Student: The target is a CYTH domain-containing protein from an unclassified Elusimicrobiota bacterium.
Target sequence: MNNFISNDVSLDVLDTESVLEVTSKNVLGFKKRFKFFNAHFEYKNFLGRKRKVYYSLIEKIYYDKNKIKIKLYGKMFAITLCGVENSGENYEKLKKLTGF
Starting minibinder, 85 residues: PRHLRRLERALRRLERIVRRDPEKMRRVRRIMRLARQGQFAEAAFEVFGLTAAIVADTGNEAYDDLGDNAINILDEALEELRAAQ

Predicted complex (target, then binder):
Amino acid sequence: MNNFISNDVSLDVLDTESVLEVTSKNVLGFKKRFKFFNAHFEYKNFLGRKRKVYYSLIEKIYYDKNKIKIKLYGKMFAITLCGVENSGENYEKLKKLTGF
Amino acid sequence: PRHLRRLERALRRLERIVRRDPEKMRRVRRIMRLARQGQFAEAAFEVFGLTAAIVADTGNEAYDDLGDNAINILDEALEELRAAQ
């Protein structure tokens, strides 16, 4: 069987290279790896479930107390990336990537 | 005093997530009470306990979307408690 069969499967496989990866670690010891692609980002929540967020759903991205915060339309709480190595530099890269 | 105000704001945000869970609401209130009494180490210990209780409550649909937010708020609370000691 060819390793390239379906457009639906092929789109996921072809979009396997993230443009930017950011690891978040909080004081409680939880680590999350955020993978940013051309039009969306992915991470696993605390239950280990993969979440995919399209940039079109982002209301704003901001930087507060060395934390990167991604606020989505219709959500009460921002997705927060804390304990990021070189957080300021990664924040600027993220803004460039997403257009915010 | 700054750290206590920040802790209180964080805990009020957490209450919005756990408001329909009386046991967890009581634990949030206990953290705030301990911190107001200057028992910062005890309050921090309760933060870890509440975190564990939320993580263990895997069948609660409120946490499918909001569990990461609850944990982030508890992390903020722990930061403020450690800074207040």
């Amino acid at each position: 069987m060819n390793n390239f069969i379906s457009n639906d499967v092929s789109l996921d496989v072809l979009d396997t290279e993230s443009v930017l990866e950011v690891t978040s670690k909080n004081v409680l010891g939880f680590k999350k790896r955020f993978k940013f692609f051309n039009a969306h980002f992915e991470y696993k929540n605390f239950l280990g479930r993969k979440r995919k967020v399209y940039y079109s759903l982002i209301e704003k991205i901001y930087y507060d107390k060395n934390k990167i915060k991604i606020k989505l339309y219709g959500k009460m709480f921002a997705i927060t990336l804390c304990g990021v190595e070189n957080s300021g530099e990664n924040y600027e890269k993220l803004k460039k990537l997403t257009g915010f | 005093p700054r750290h206590l105000r920040r802790l209180e704001r964080a805990l009020r945000r957490l209450e919005r997530i756990v408001r329909r869970d009386p046991e967890k609401m009581r634990r949030v209130r206990r953290i705030m009470r301990l911190a107001r009494q200057g028992q910062f180490a005890e309050a921090a210990f309760e933060v870890f306990g509440l975190t564990a209780a939320i993580v263990a409550d895997t069948g609660n649909e409120a946490y499918d979307d909001l569990g990461d937010n609850a944990i982030n708020i508890l992390d903020e609370a722990l930061e403020e408690l450690r800074a207040a000691q």

Tutor: Structures and binding outcomes alike are computed here; none of them has been measured.

Student: Take N69→V, in the binder's helix 4. Would it be a gain or a loss for binding to the target?

Tutor: A loss, by prediction. In the baseline, the starting design, N69 lies against the target's F77 and its side chain hydrogen-bonds to the backbone of the target's A78. V69 keeps the F77 contact but not the hydrogen bond, and the modelled pose shifts. Valine has no polar group to offer, which may be the problem. The baseline stays as it was.

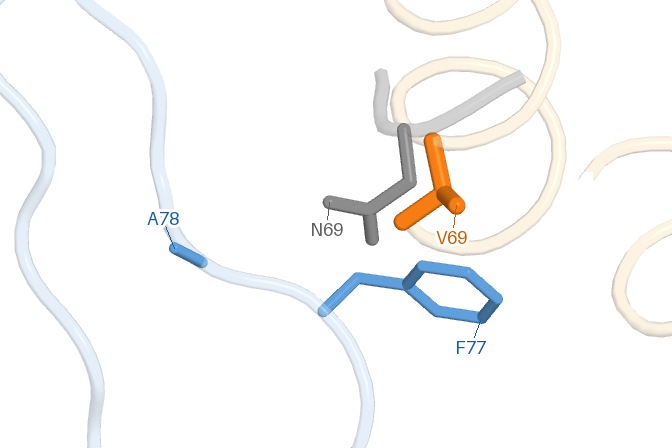
Close-up of N69→V, with the old side chain in gray, the new one in orange and the target's F77 and A78 in blue. Only one of the repeated predictions is pictured each time, with dashes for its possible hydrogen bonds; the text counts only contacts that most of the models share.

Student: Now D64→E, also in helix 4. Does this variant represent an improvement in binding to the target?

Tutor: No; predicted binding is neither better nor worse. D64 forms a salt bridge with the target's R49, and its backbone hydrogen-bonds to the target's R51. E64 keeps the salt bridge, though the backbone bond is gone, as is N69's bond to A78. Both side chains are acids, so either can plausibly answer an arginine. The starting design remains the baseline.

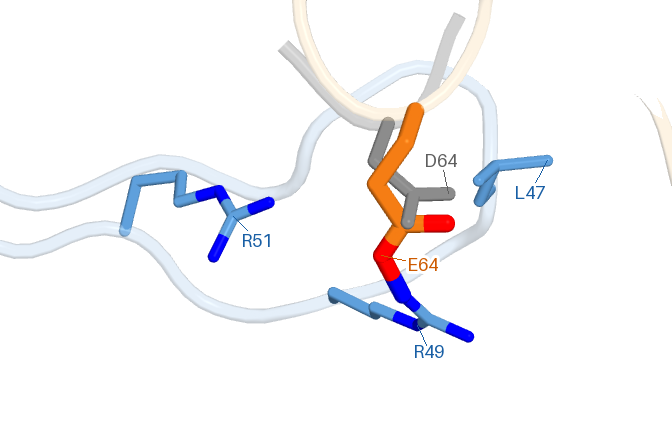
Close-up of D64→E beside the target's L47, R49 and R51.

Student: Next is F48→K, in helix 3. Predict its outcome on complex formation with the target.

Tutor: Complex formation is predicted to be favoured, by a clear margin. F48 rests on the target's L28. In a shifted pose, K48 lies along the target's F30, F46 and L47 instead, while the binder's A44 and F45 now reach F30 and R13 reaches M76. Some contacts go, including those of T51 and V55 with F30. Perhaps lysine's long chain suits this largely aromatic patch, its greasy stretch against the rings. K48 is carried forward in the new baseline.

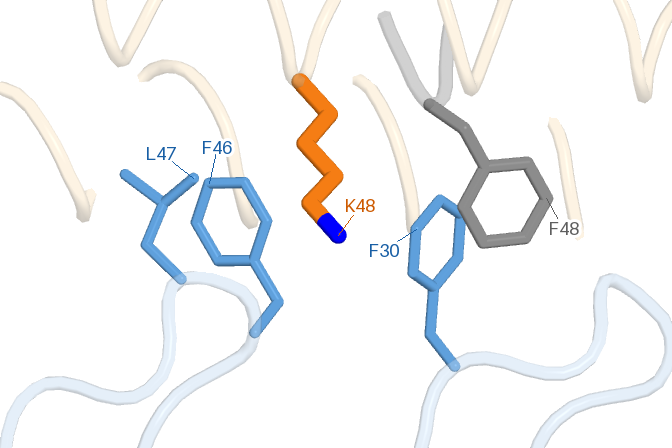
Close-up of F48→K near the target's F30, F46 and L47, with the old binder laid onto the new pose.

Student: On that baseline, consider D68→R in helix 4. What is its effect on the affinity of the binder for the target?

Tutor: Affinity is predicted to decrease, and by a lot. D68 makes a salt bridge with the target's K32 and sits against F46. R68 has only marginal contact with that pair and with the target's Y43 and I79. The likely reason is charge: an acid facing a lysine has become a second positive group. The K48 design remains the baseline.

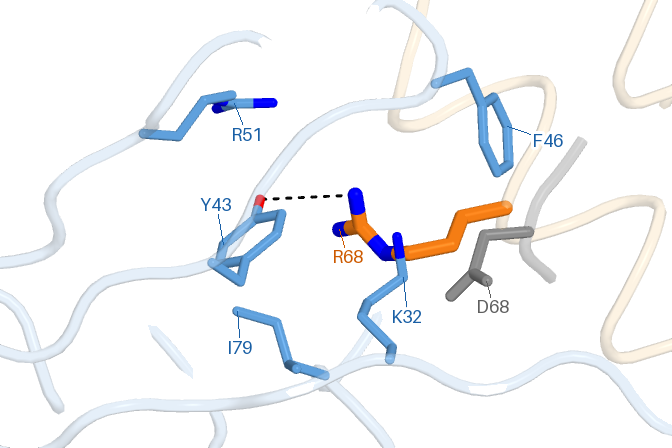
Close-up of D68→R with the target's K32, Y43, F46, R51 and I79.

Student: Then L74→D, further along helix 4. What is the net effect on binding when the baseline is altered this way?

Tutor: A large net loss in predicted binding. L74 only grazes the target's L28, and with D74 the model no longer places the complex reliably. So slight a contact doesn't explain so large a drop. Perhaps this leucine matters more to the binder's own packing than to the target. The baseline is unchanged.

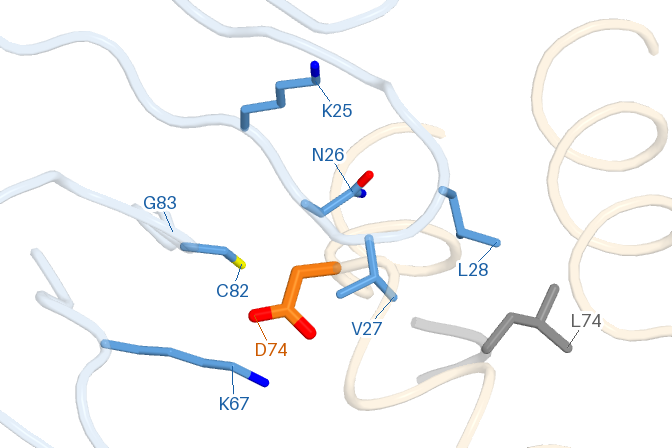
Close-up of L74→D, laid onto the earlier design's pose, near the target's L28 and neighbouring residues such as V27 and K67.

Student: Back to position 69, this time with N69→E. Would that be a gain or a loss for binding?

Tutor: Neither one, according to the predictions. In this baseline N69 touches the target's F77 without the earlier bond to A78, and E69 touches F77 too. Glutamate is polar like asparagine, whereas valine is not, which may be why this change is tolerated. N69 stays in the baseline.

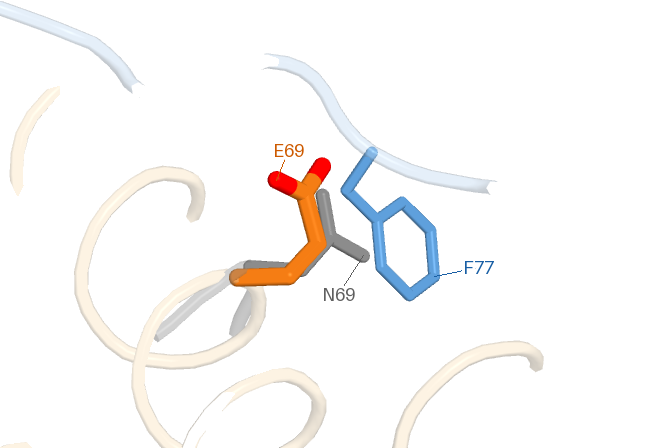
Close-up of N69→E against the target's F77.

Student: And position 74 again, with L74→F. Does it represent an improvement in binding to the target?

Tutor: No, a marked regression is predicted. As with D74, the model finds no dependable placement for the complex. Phenylalanine is as greasy as leucine, so lost greasiness can't be the whole story at this position. Its larger ring may not fit where leucine does, but the contacts with the target don't settle it. L74 stays.

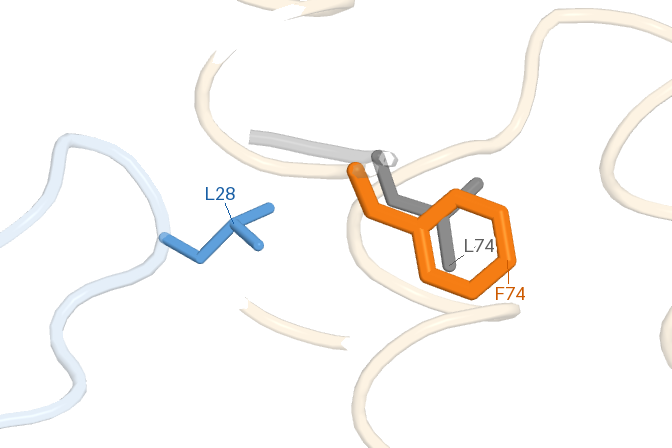
Close-up of L74→F near the target's L28, with the variant laid onto the earlier design's pose.

Student: Here is a design with several changes at once: A44→P in helix 3, with D68→N and I71→R in helix 4. Predict its outcome on complex formation.

Tutor: Complex formation is predicted to be strongly disfavoured, with no trustworthy pose for the variant. In the baseline, A44 touches the target's F30, D68 pairs with K32 and rests on F46, and I71 lies against F30 and F46. The set puts a helix-breaking proline, a lost charge and a new positive charge into that region. Any of them could be responsible, and this design can't say which. None is kept.

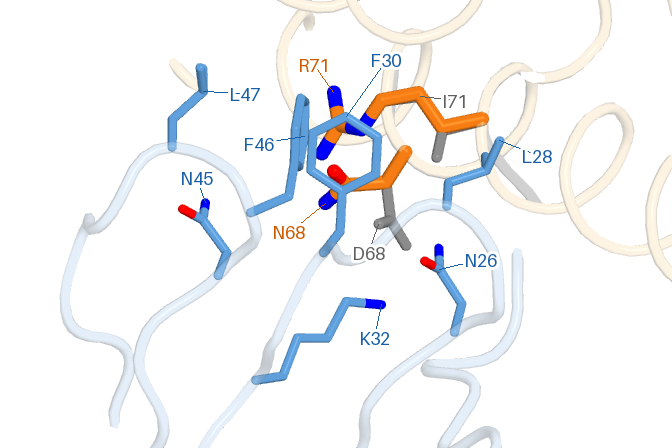
Close-up of I71→R and D68→N among target residues including F30, K32 and F46, with the variant laid onto the earlier design's pose.

Student: Suppose D68→N is made alone. What is its effect on the affinity of the binder for the target?

Tutor: Affinity is again predicted to decrease sharply. N68 still hydrogen-bonds to the target's K32 and still touches F46, but the salt bridge is gone. D64's salt bridge with the target's R49 disappears as well. Asparagine is close to aspartate in size but uncharged, so the negative charge itself seems to matter here. This change alone is enough for a large loss, though that doesn't clear the other members of the previous set. D68 stays.

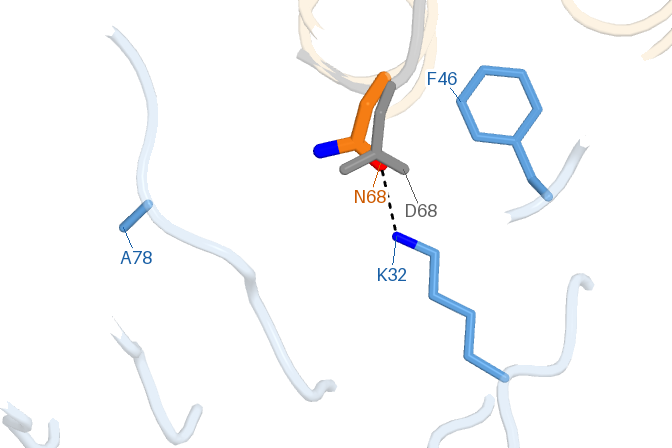
Close-up of D68→N with the target's K32, F46 and A78.

Student: Over to helix 1, and R13→N. What is the net effect on binding when the baseline takes this change?

Tutor: No net effect is predicted. R13 rests on the target's M76 and F77, while N13 makes no lasting contact with the target. Losing those contacts without a penalty suggests they contribute little. The baseline still carries R13.

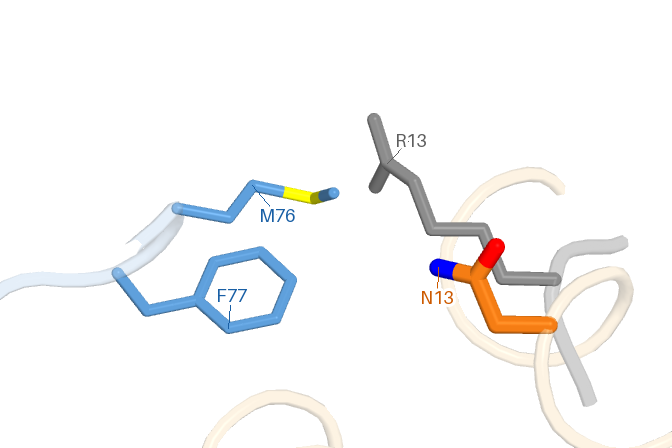
Close-up of R13→N near the target's M76 and F77.

Student: In helix 4 again, D75→N. Would it be a gain or a loss for binding to the target?

Tutor: A gain, and a clear one in the predictions. D75 touches the target's N26 and L28, and its side chain hydrogen-bonds to the backbone of V27 and L28. N75 keeps the touching contacts and the bond to V27, but not the one to L28. On paper that is slightly less contact, so the contacts don't explain the gain. N75 joins K48 in the new baseline.

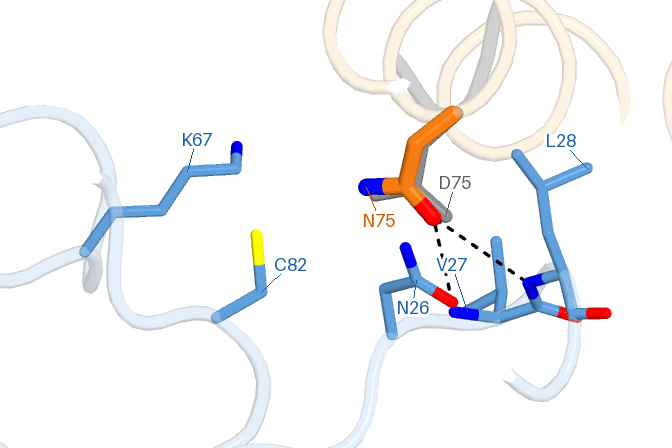
Close-up of D75→N with the target's N26, V27, L28, K67 and C82.

Student: With that baseline, D64→E can be tried again. Does it represent an improvement in binding now?

Tutor: No; predicted binding is neither better nor worse, as before. D64 now hydrogen-bonds to the target's N45 and forms salt bridges with R49 and R51. E64 keeps all of that and adds contact with L47, while K48, T51 and A52 of the binder let go of L47. The charge is unchanged, which fits the flat result. D64 stays for now.

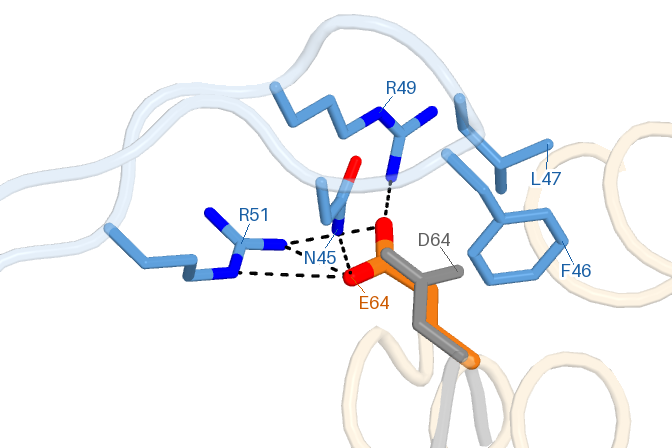
Close-up of D64→E with the target's N45, F46, L47, R49 and R51.

Student: Next, R13→H in helix 1, A52→G in helix 3 and D64→T in helix 4, all together. Predict the outcome on complex formation.

Tutor: Complex formation is predicted to be strongly disfavoured. H13 loses R13's contact with the target's M76, and G52 hardly meets L47, which A52 had rested on. T64 touches F46 and L47 but gives up the bond to N45 and the salt bridges with R49 and R51. Threonine carries no charge to answer those arginines, a plausible cause, but the changes came together and none can be singled out. The baseline stands.

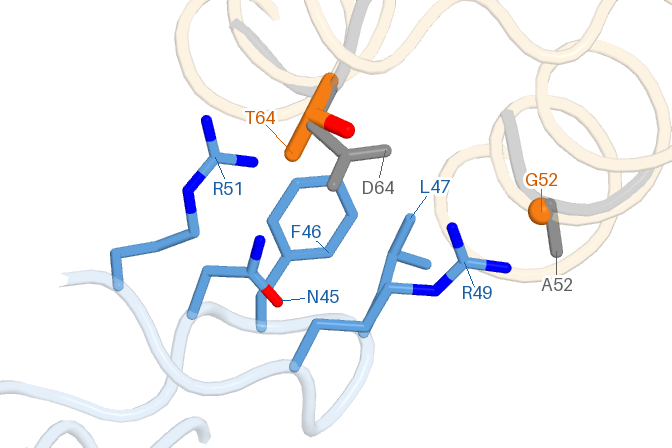
Close-up of D64→T and A52→G with the target's N45, F46, L47, R49 and R51.

Student: Another combination: A53→D in helix 3, with E61→S and R82→E in helix 4. How does it affect the affinity of the binder for the target?

Tutor: Affinity is predicted to decrease greatly, and the variant has no reliable pose. A53 has no steady contact with the target and R82 only brushes V27. E61 does more: it touches R49, forms a salt bridge with R51 and bonds to R51 through its backbone. Serine would remove that negative charge, which may contribute, but nothing here separates the three changes. All are dropped.

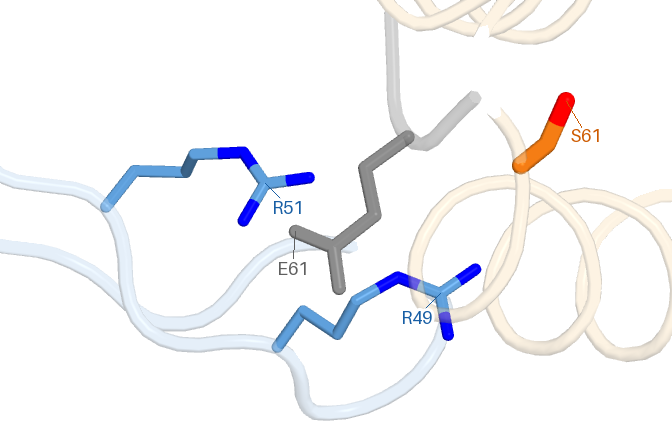
Close-up of E61→S with the target's R49 and R51, the variant laid onto the earlier design's pose.

Student: Then A10→D, in helix 1. What is the net effect on binding?

Tutor: A large net loss is predicted. Neither A10 nor D10 touches the target steadily, yet the whole pose shifts, and A44 loses its contacts with the target's L28 and F30. A charged side chain in place of a small greasy one may disturb how the binder's own helices pack, though the contacts can't confirm it. A10 stays.

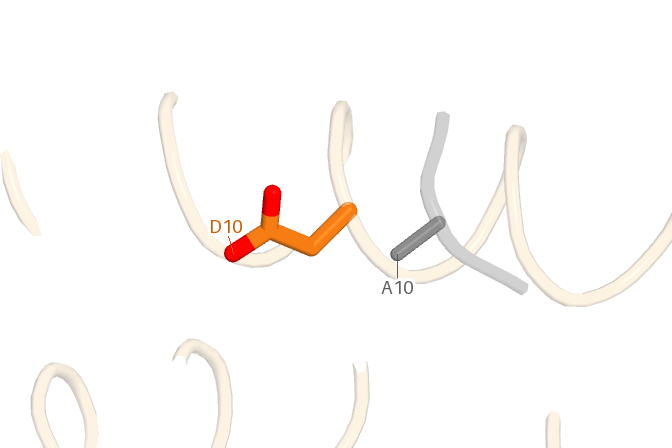
Close-up of A10→D, with the old binder laid onto the new pose and no target residue near enough to be drawn.

Student: One more set: P1→M at the binder's start, with D64→E and E76→D in helix 4. Would it be a gain or a loss for binding?

Tutor: A gain, again a clear one by prediction. Position 1 has no steady contact with the target before or after. E64 behaves as it did alone, keeping its bonds to N45, R49 and R51 and touching L47. E76 scarcely meets the target's K67, whereas D76 forms a salt bridge with it. That new pairing of opposite charges may help. Since D64→E alone on this same baseline changed nothing, the gain probably needs P1→M, E76→D or the combination, but no design separates them. All three are carried forward.

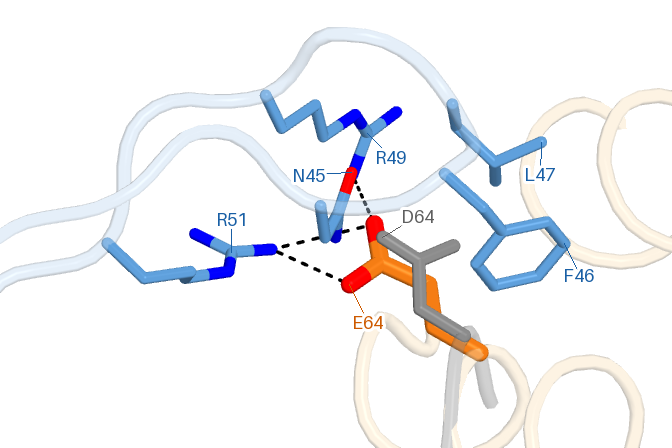
Close-up of D64→E, from the set with P1→M and E76→D, beside the target's N45, F46, L47, R49 and R51.

Student: So which design is the overall best, and how does it compare with the start?

Tutor: It is this last one, carrying P1→M, F48→K, D64→E, D75→N and E76→D. It is predicted to bind far better than the starting design.
Final sequence: MRHLRRLERALRRLERIVRRDPEKMRRVRRIMRLARQGQFAEAAFEVKGLTAAIVADTGNEAYEDLGDNAINILNDALEELRAAQ

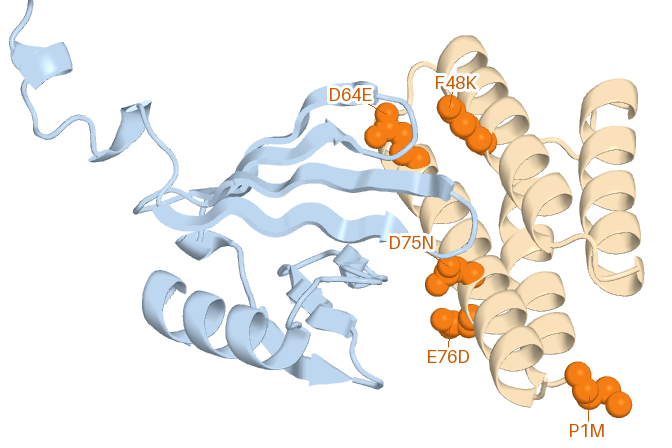
The whole final complex, target in pale blue and binder in pale orange, with the side chains that differ from the start shown as orange spheres.

Student: What does this target want from a binder, then?

Tutor: Above all, the predictions favor negative charge on helix 4, facing the target's basic residues. Position 68 is the clearest case: it needs an acid opposite K32, and both arginine and asparagine cost a great deal. At position 64, aspartate and glutamate serve equally well against R49 and R51. Losing the acid there, or at position 61, appeared only in sets that did badly, so the warning is reasonable but unproven. Aspartate at 76, paired with K67, arrived in a set that gained.

More negative charge is not always better, though. At position 75, beside N26, V27 and L28, neutral asparagine is preferred to aspartate. At 69, against F77, polar asparagine or glutamate is favored over valine.

The target's greasy patch of F30, F46 and L47 favors a long lysine at 48 over phenylalanine. A44 and I71 also rest on this patch, and replacing them with proline and arginine is best avoided, though those were tried only alongside a damaging change at 68.

Finally, leave L74 and A10 alone. They touch the target little or not at all, yet every replacement tried there is predicted to be very costly. R13 matters less, since asparagine does as well there. Contact with the target is a useful guide to what a residue is worth, but an incomplete one.